A binder approaching a helical protein surface must cover exposed nonpolar side chains while accommodating the charged groups beside them, which are costly to strip of water. The site considered here, on an ATP-binding protein from Streptomyces, posed this problem with leucine and alanine set among arginine, histidine and glutamate.

The target sequence, possibly one domain of the protein, was: MTAQTIATRDEGELLLQSRFHAAVLARVRIEVDLHASMTTLTEQRRAHFVLAAHEVMCNAVRHGGGEGTLRLYRSADGVCCQVTDEGPGLSEDMIPRTLPSPDVSNGRGLWLVRELTDRLEIARHAAGTSITFAMGLDAA

The starting binder was a nanobody (VHH): QVQLQESGGGLVQAGGSLRLSCAVSGIILEDAQVYWYRQAPGKQRELVAIIWWKDLTVYADSAKGRFTISRDNTKNTVYLQMDNLKPEDTAVYYCNAEIDGIEYWGQGTQVTVSS

Folding the sequences together gives this model.
Amino acid sequence: MTAQTIATRDEGELLLQSRFHAAVLARVRIEVDLHASMTTLTEQRRAHFVLAAHEVMCNAVRHGGGEGTLRLYRSADGVCCQVTDEGPGLSEDMIPRTLPSPDVSNGRGLWLVRELTDRLEIARHAAGTSITFAMGLDAA
Amino acid sequence: QVQLQESGGGLVQAGGSLRLSCAVSGIILEDAQVYWYRQAPGKQRELVAIIWWKDLTVYADSAKGRFTISRDNTKNTVYLQMDNLKPEDTAVYYCNAEIDGIEYWGQGTQVTVSS
């Protein structure tokens, strides 16, 4: 039993919960990769998932007050990452449908997450933003 | 101060190969995420390939199996090997490097594939 277990929702078993800020992004990314390597994701889809986690964490650092919390979940049919921050937030209708121009730094990461993962959800609440993305697992 | 210089573009027959280079100065390449993008006339710029920390690579569907991104940290250069080229690969190819949210772009190199 972890020291504190957050109640699971539809996302499955909590594998990792980590508070992050700019100085620890590389370490958290390595932990996400480790857990993703224990799933049936292909090497390519694992790489996509880790890149998505990096991009969403970078988004929280740049726009969410410099820190956030990453939670990684696993269910029978998928792996899911949720990043929460205290920033001004985005709605899903603000995610670019195409690659933004080079001058728009905050749109490319979320566009990549949408393109590289199976599910992307953005939830805005009074205290900040939650970004959730997921990959379906491949059959064993 | 920071410069990215693409080279290796040109005219090539369908089925042929080209190797693009992106020479980087002013930053340590090993620490950067490096992207290749392309933009054909009248189309939106699209991702081609990414090389990331520890040589983790990502390819767009249009590039898989035909293109290979790689880097040589001793020469501070990223490569895009393009094999089995098709007319629809005709575009200006751009190199982009990012370190901690700061981006640097090259000027682009033209690739033209004739049938």

Residues are numbered sequentially along each chain, not by an antibody scheme. All structures were predicted, and every judgment of binding was computed from them rather than measured. Each round altered the incumbent, the best design so far.

Round 1 made the substitution N96K in the binder's CDR3, and predicted binding was essentially unchanged. The asparagine had formed a hydrogen bond to target R108, whereas the lysine found no lasting partner. That bond appeared dispensable, perhaps because several other binder residues also engaged R108. The starting design remained the incumbent.

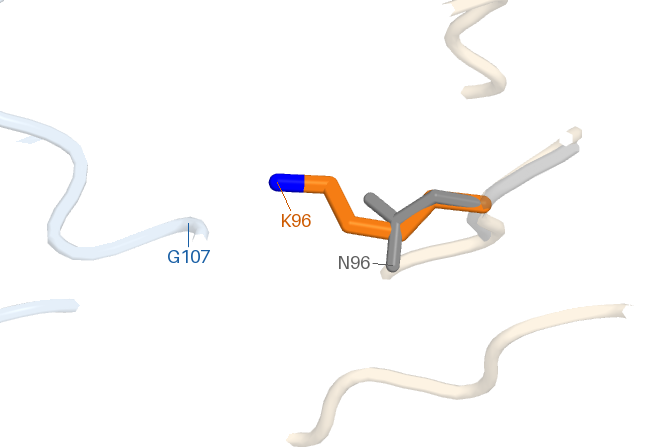
N96K is shown near target G107 with the old binder laid onto the new pose, the old side chain in gray, the new in orange and the target in blue. Dashes in these pictures mark polar contacts in a single prediction; the description keeps to bonds found in a majority of the models.

In round 2, E103M in CDR3 was predicted to be tolerated, without improving on the incumbent. A salt bridge to target R108 gave way to methionine packing against target S105 and R108, and binder Q33 gained a hydrogen bond to target E55. The new interactions may have roughly repaid the lost charge pair. E103 was retained.

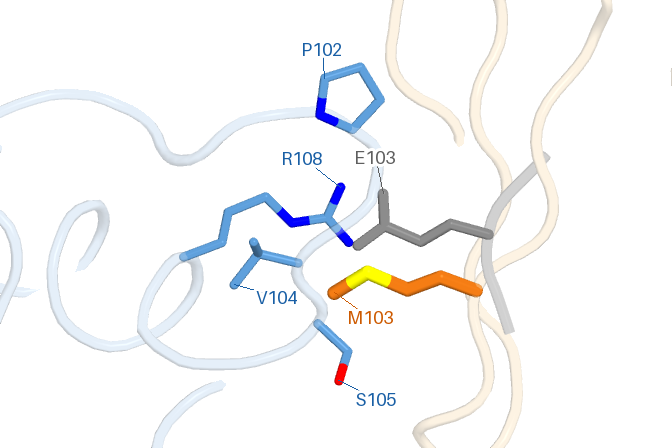
E103M is shown with target P102, V104, S105 and R108.

Round 3 tested E98A, also in CDR3, which was predicted to be neutral and was not kept. The glutamate had paired with target R108 but also lay near the negative charge of target E55. Alanine only grazed R108, so an attraction and a repulsion disappeared together and plausibly cancelled. Binder Q33 meanwhile switched its hydrogen bond from target H54 to E55.

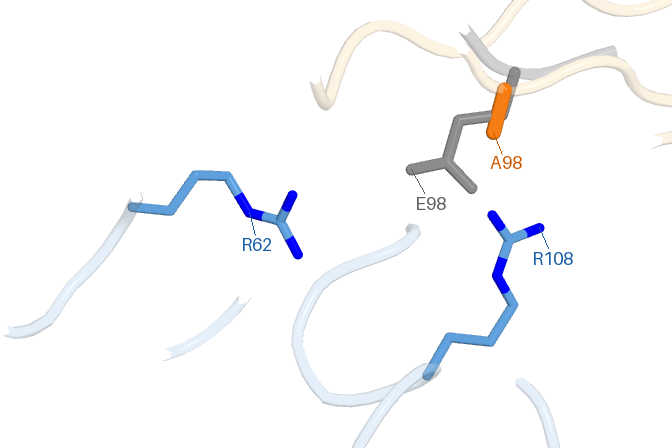
E98A is shown with target R62 and R108.

The CDR2 substitution W53I, in round 4, made little difference to predicted binding. Tryptophan had rested against target R29 and I30, while the smaller isoleucine scarcely reached R29. In this pose the large ring apparently contributed little, although W53 stayed in the incumbent.

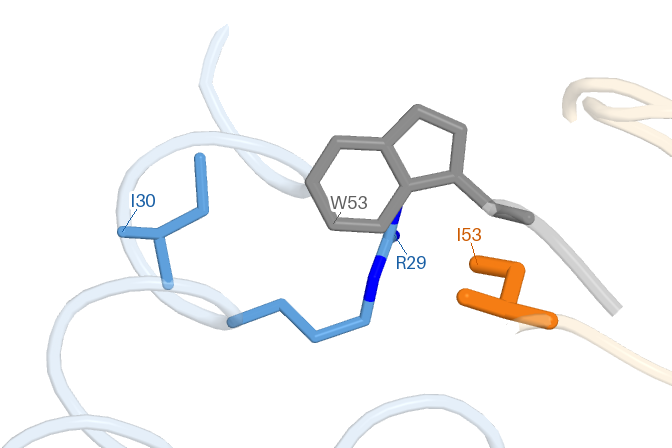
W53I is shown with target R29 and I30.

Round 5 introduced I50R in CDR2, and the variant was predicted to bind far more weakly. Isoleucine had packed against target L112, a natural pairing of two aliphatic side chains. The arginine variant could not be placed reliably, so its contacts are unknown. A likely explanation is that a long, charged side chain was poorly accommodated against a nonpolar patch. The substitution was discarded.

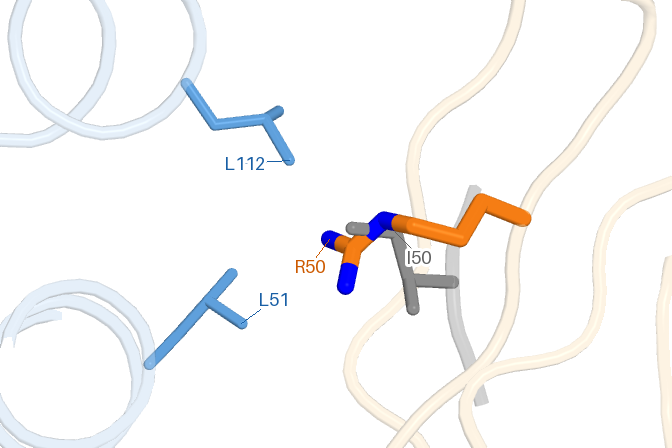
I50R is shown with target L51 and L112.

With Q33V in CDR1, the design of round 6 was predicted to bind more tightly. Glutamine had formed a hydrogen bond to target H54, and valine instead packed against target L51. An interfacial hydrogen bond must compete with water, so exchanging one for a compact, less flexible side chain may have been a favorable trade. This variant became the incumbent.

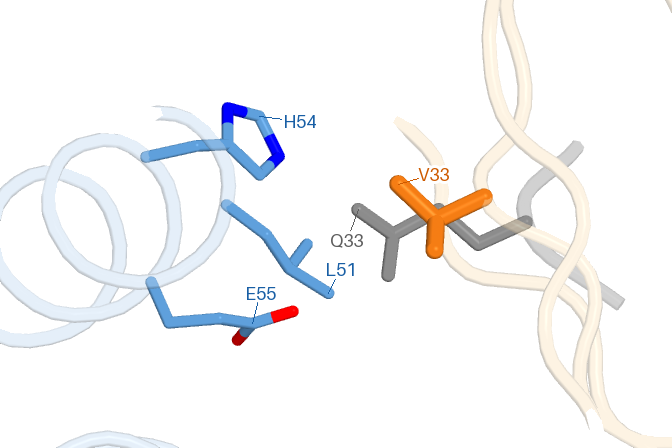
Q33V is shown with target L51, H54 and E55.

Round 7 changed two CDR3 residues, D100N/G101A, and the pair was predicted to be advantageous. Binder residue 100 remained peripheral, brushing target A22 before and both A22 and L25 afterward. Alanine at 101 preserved the glycine's backbone hydrogen bond to target R62 and added packing against target C58 and V61. Elsewhere, binder E98 gained a hydrogen bond to target H54, and binder E103 settled against target R62. The added methyl group offers an attractive explanation, but neither substitution was tested alone. Both were carried forward.

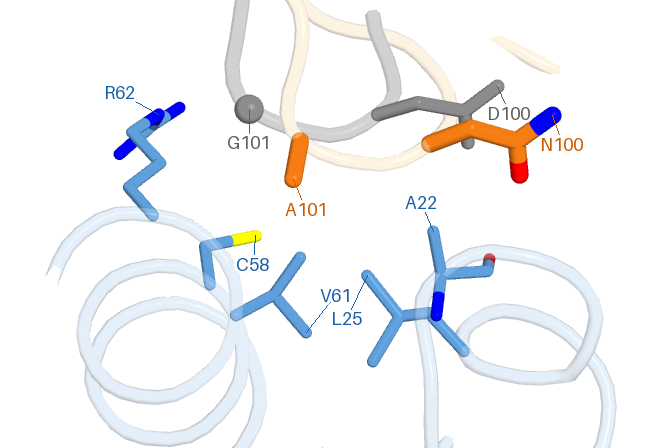
D100N/G101A is shown with target A22, L25, C58, V61 and R62.

In round 8, L56V in CDR2 gave a design predicted to bind far more tightly. The leucine, which touched target A47 in the starting design, had no consistent contact in the incumbent, and valine restored packing there. Farther away, binder L47 gained packing against target P102 and a backbone hydrogen bond to target D103, while binder V58 met target W111. The hydrogen bond from binder N96 to target R108 was lost, as were the backbone bond of binder A101 and the packing of binder E103 at target R62. Such scattered changes suggest that the shorter side chain let the nanobody seat itself differently. V56 joined the incumbent.

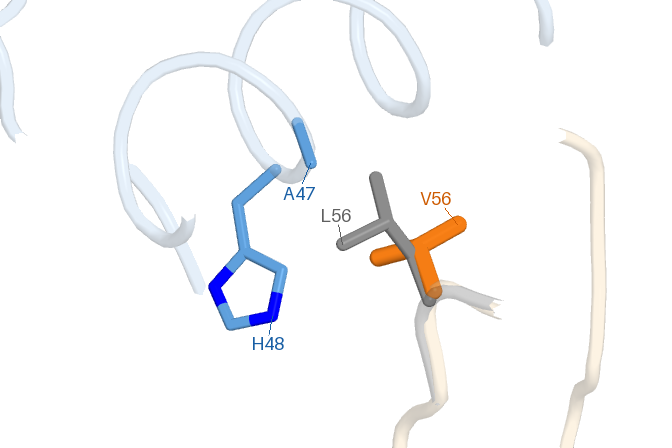
L56V is shown with target A47 and H48, with the old binder laid onto the new pose.

Round 9 combined CDR1 and CDR2 substitutions in D31S/I50Y, which was predicted to be severely damaging. Serine lost the salt bridge that binder D31 had made with target R29. Tyrosine kept the isoleucine's contact with target L112 and also reached target L51, but binder L47 lost its hold on target P102 and D103. A bulky ring may have shifted the framework, although the lost salt bridge could share the blame. Neither substitution was kept.

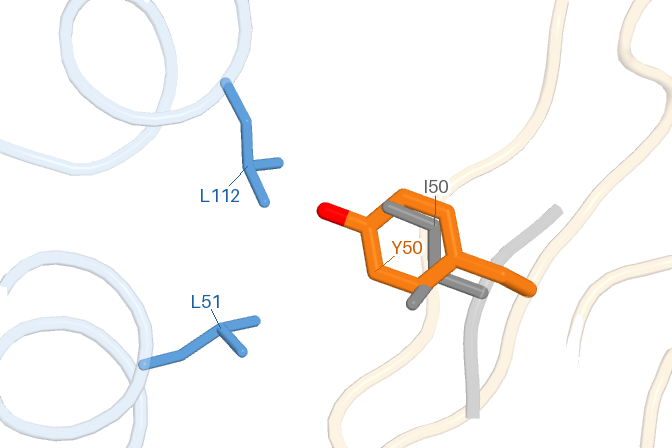
I50Y is shown with target L51 and L112.

The CDR2 pair W52S/K54N, in round 10, was predicted to tighten binding. Tryptophan had spanned target R29, V50, L51 and H54, whereas serine touched only L51, but the neighboring binder W53 took up packing against L51 and H54. The lysine had formed a salt bridge with target D33 while lying near the positive charge of target R46. Asparagine replaced this mixed arrangement with a hydrogen bond to the backbone of target A47. Repacking, relief of repulsion or both may have helped, and the two substitutions entered the incumbent together.

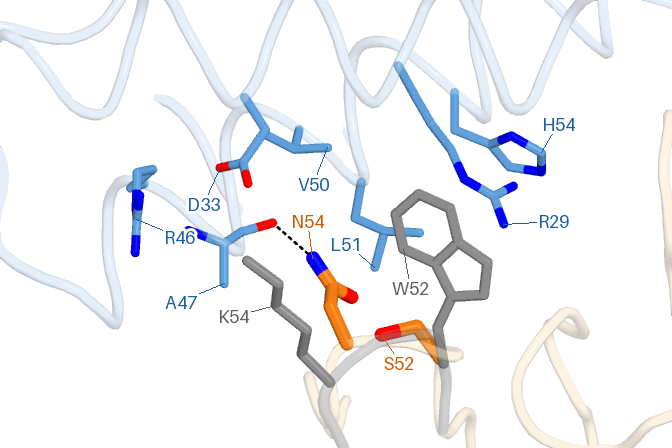
W52S/K54N is shown with target R29, D33, R46, A47, V50, L51 and H54.

Round 11 returned an aromatic ring to the same loop with S52Y, and the variant was predicted to bind more weakly. Tyrosine kept the contact with target L51 and added packing and a hydrogen bond at target E55. However, binder Y35 lost its own bond to E55, and binder L47 parted from target P102 and D103. The local gains apparently came at the expense of the wider fit, so S52 stayed.

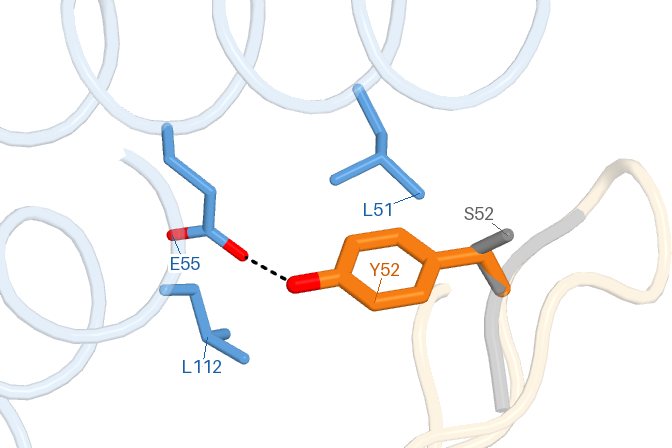
S52Y is shown with target L51, E55 and L112.

For V33H in CDR1, tested in round 12, the prediction was much weaker binding. By this stage valine made only glancing contact with target L51, H54 and E55. Histidine packed against L51, but binder D31 lost its backbone hydrogen bond to target R29, and binder L47 again lost target P102 and D103. The rigid ring may have been too large to let the surfaces close as before. The incumbent stood.

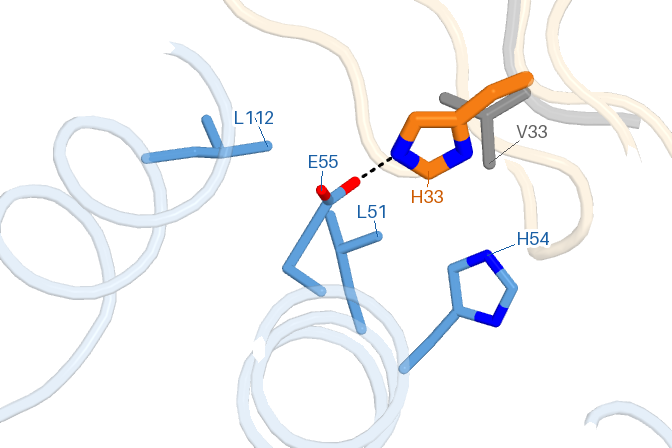
V33H is shown with target L51, H54, E55 and L112.

Round 13 paired V33T/S52D, a combination predicted to be tolerated. Threonine, similar in shape to valine, lightly touched target H54 and E55, and aspartate lay against target L51 as serine had. Among other shifts, binder V58 gained packing against target L116, while the backbone bonds from binder D31 and L47 to the target disappeared. Greater polarity thus seemed acceptable when both side chains stayed small, but the pair offered no gain and was not adopted.

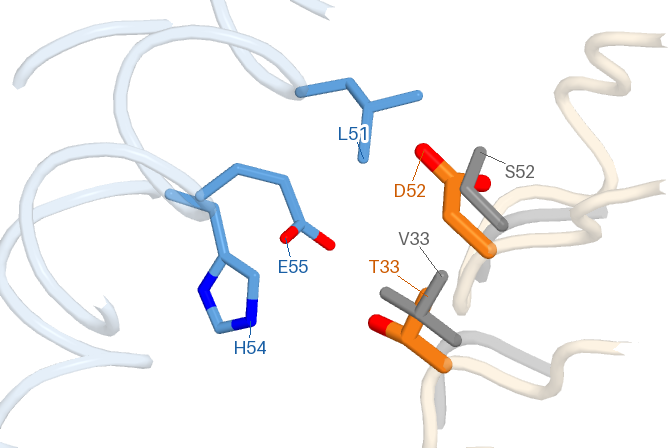
V33T/S52D is shown with target L51, H54 and E55.

In round 14, V33N left predicted binding about level with that of the incumbent. Asparagine replaced the valine's light contacts with a hydrogen bond to target E55. Binder A101 regained its backbone bond to target R62, and binder L47 lost its bond to target D103. Since a short amide served about as well as valine, the earlier benefit of replacing glutamine probably owed more to size than to hydrophobicity. V33 was retained.

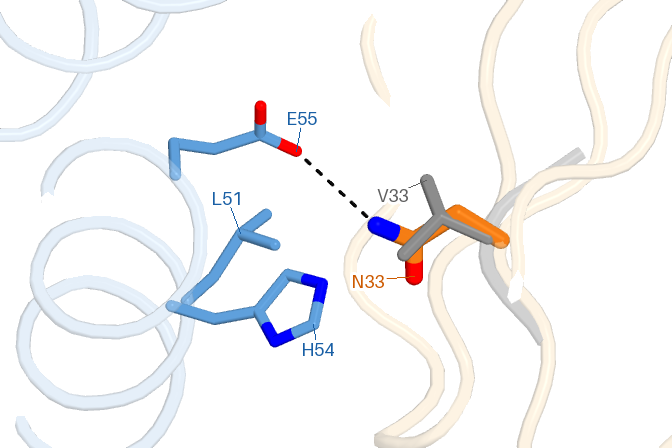
V33N is shown with target L51, H54 and E55.

Round 15 placed N100R in CDR3, with no appreciable effect on predicted binding. Asparagine had skimmed target A22, L25 and A26, and arginine packed against A22. Elsewhere, binder D31 lost its backbone bond to target R29, and binder W53 lost contact with target V50. A position at the rim can presumably leave a long, charged side chain in solvent at little cost. The substitution was not carried forward.

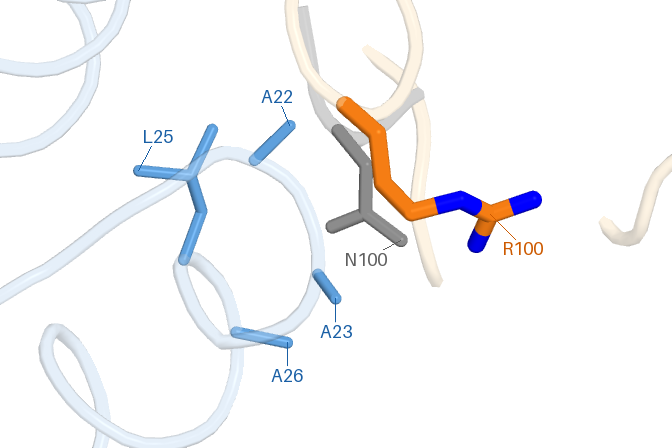
N100R is shown with target A22, A23, L25 and A26.

The best design overall was the incumbent established in round 10. It carried Q33V/W52S/K54N/L56V/D100N/G101A, had a confidently modelled interface, and was predicted to bind far more tightly than the starting nanobody.

Its sequence was: QVQLQESGGGLVQAGGSLRLSCAVSGIILEDAVVYWYRQAPGKQRELVAIISWNDVTVYADSAKGRFTISRDNTKNTVYLQMDNLKPEDTAVYYCNAEINAIEYWGQGTQVTVSS

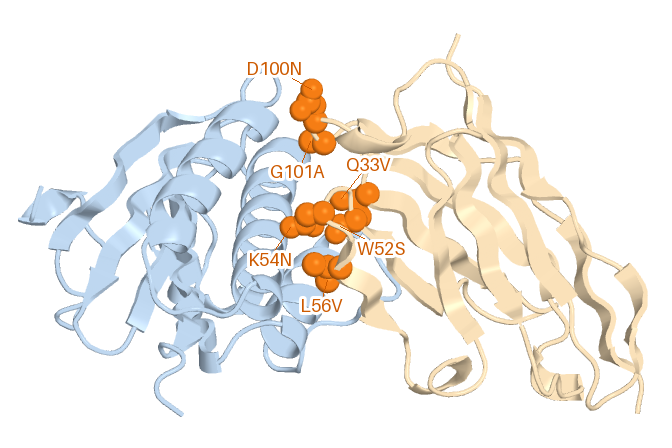
The whole final complex is shown with the target in pale blue, the binder in pale orange and the side chains that differ from the start as orange spheres.

For this target, the predictions favored a nonpolar core built largely from modest aliphatic side chains: binder I50 against target L112, binder V56 against target A47, H48 and L51, and binder V58 against target W111 and L112. Binder A101 covered target C58 and V61, and binder W53 spread across target R29, V50, L51 and H54. Around this core, binder N54 bonded to the target backbone, while binder Y35, Y37, N96 and E103 supplied polar partners for target R108. N96 and E103 were each replaceable in the starting design, and binder position 100 later accepted arginine.

The predictions also favored compact residues, not necessarily nonpolar, at binder positions 33 and 52. They disfavored histidine at 33, tyrosine at 52, and arginine at 50, with tyrosine at 50 suspect as well. All three variants that put a new ring at these positions gained local packing yet lost the contact between binder L47 and target P102. The favored binder therefore kept isoleucine at 50, valine at 56 and small side chains at 33 and 52, with its framework leucine resting against the target loop.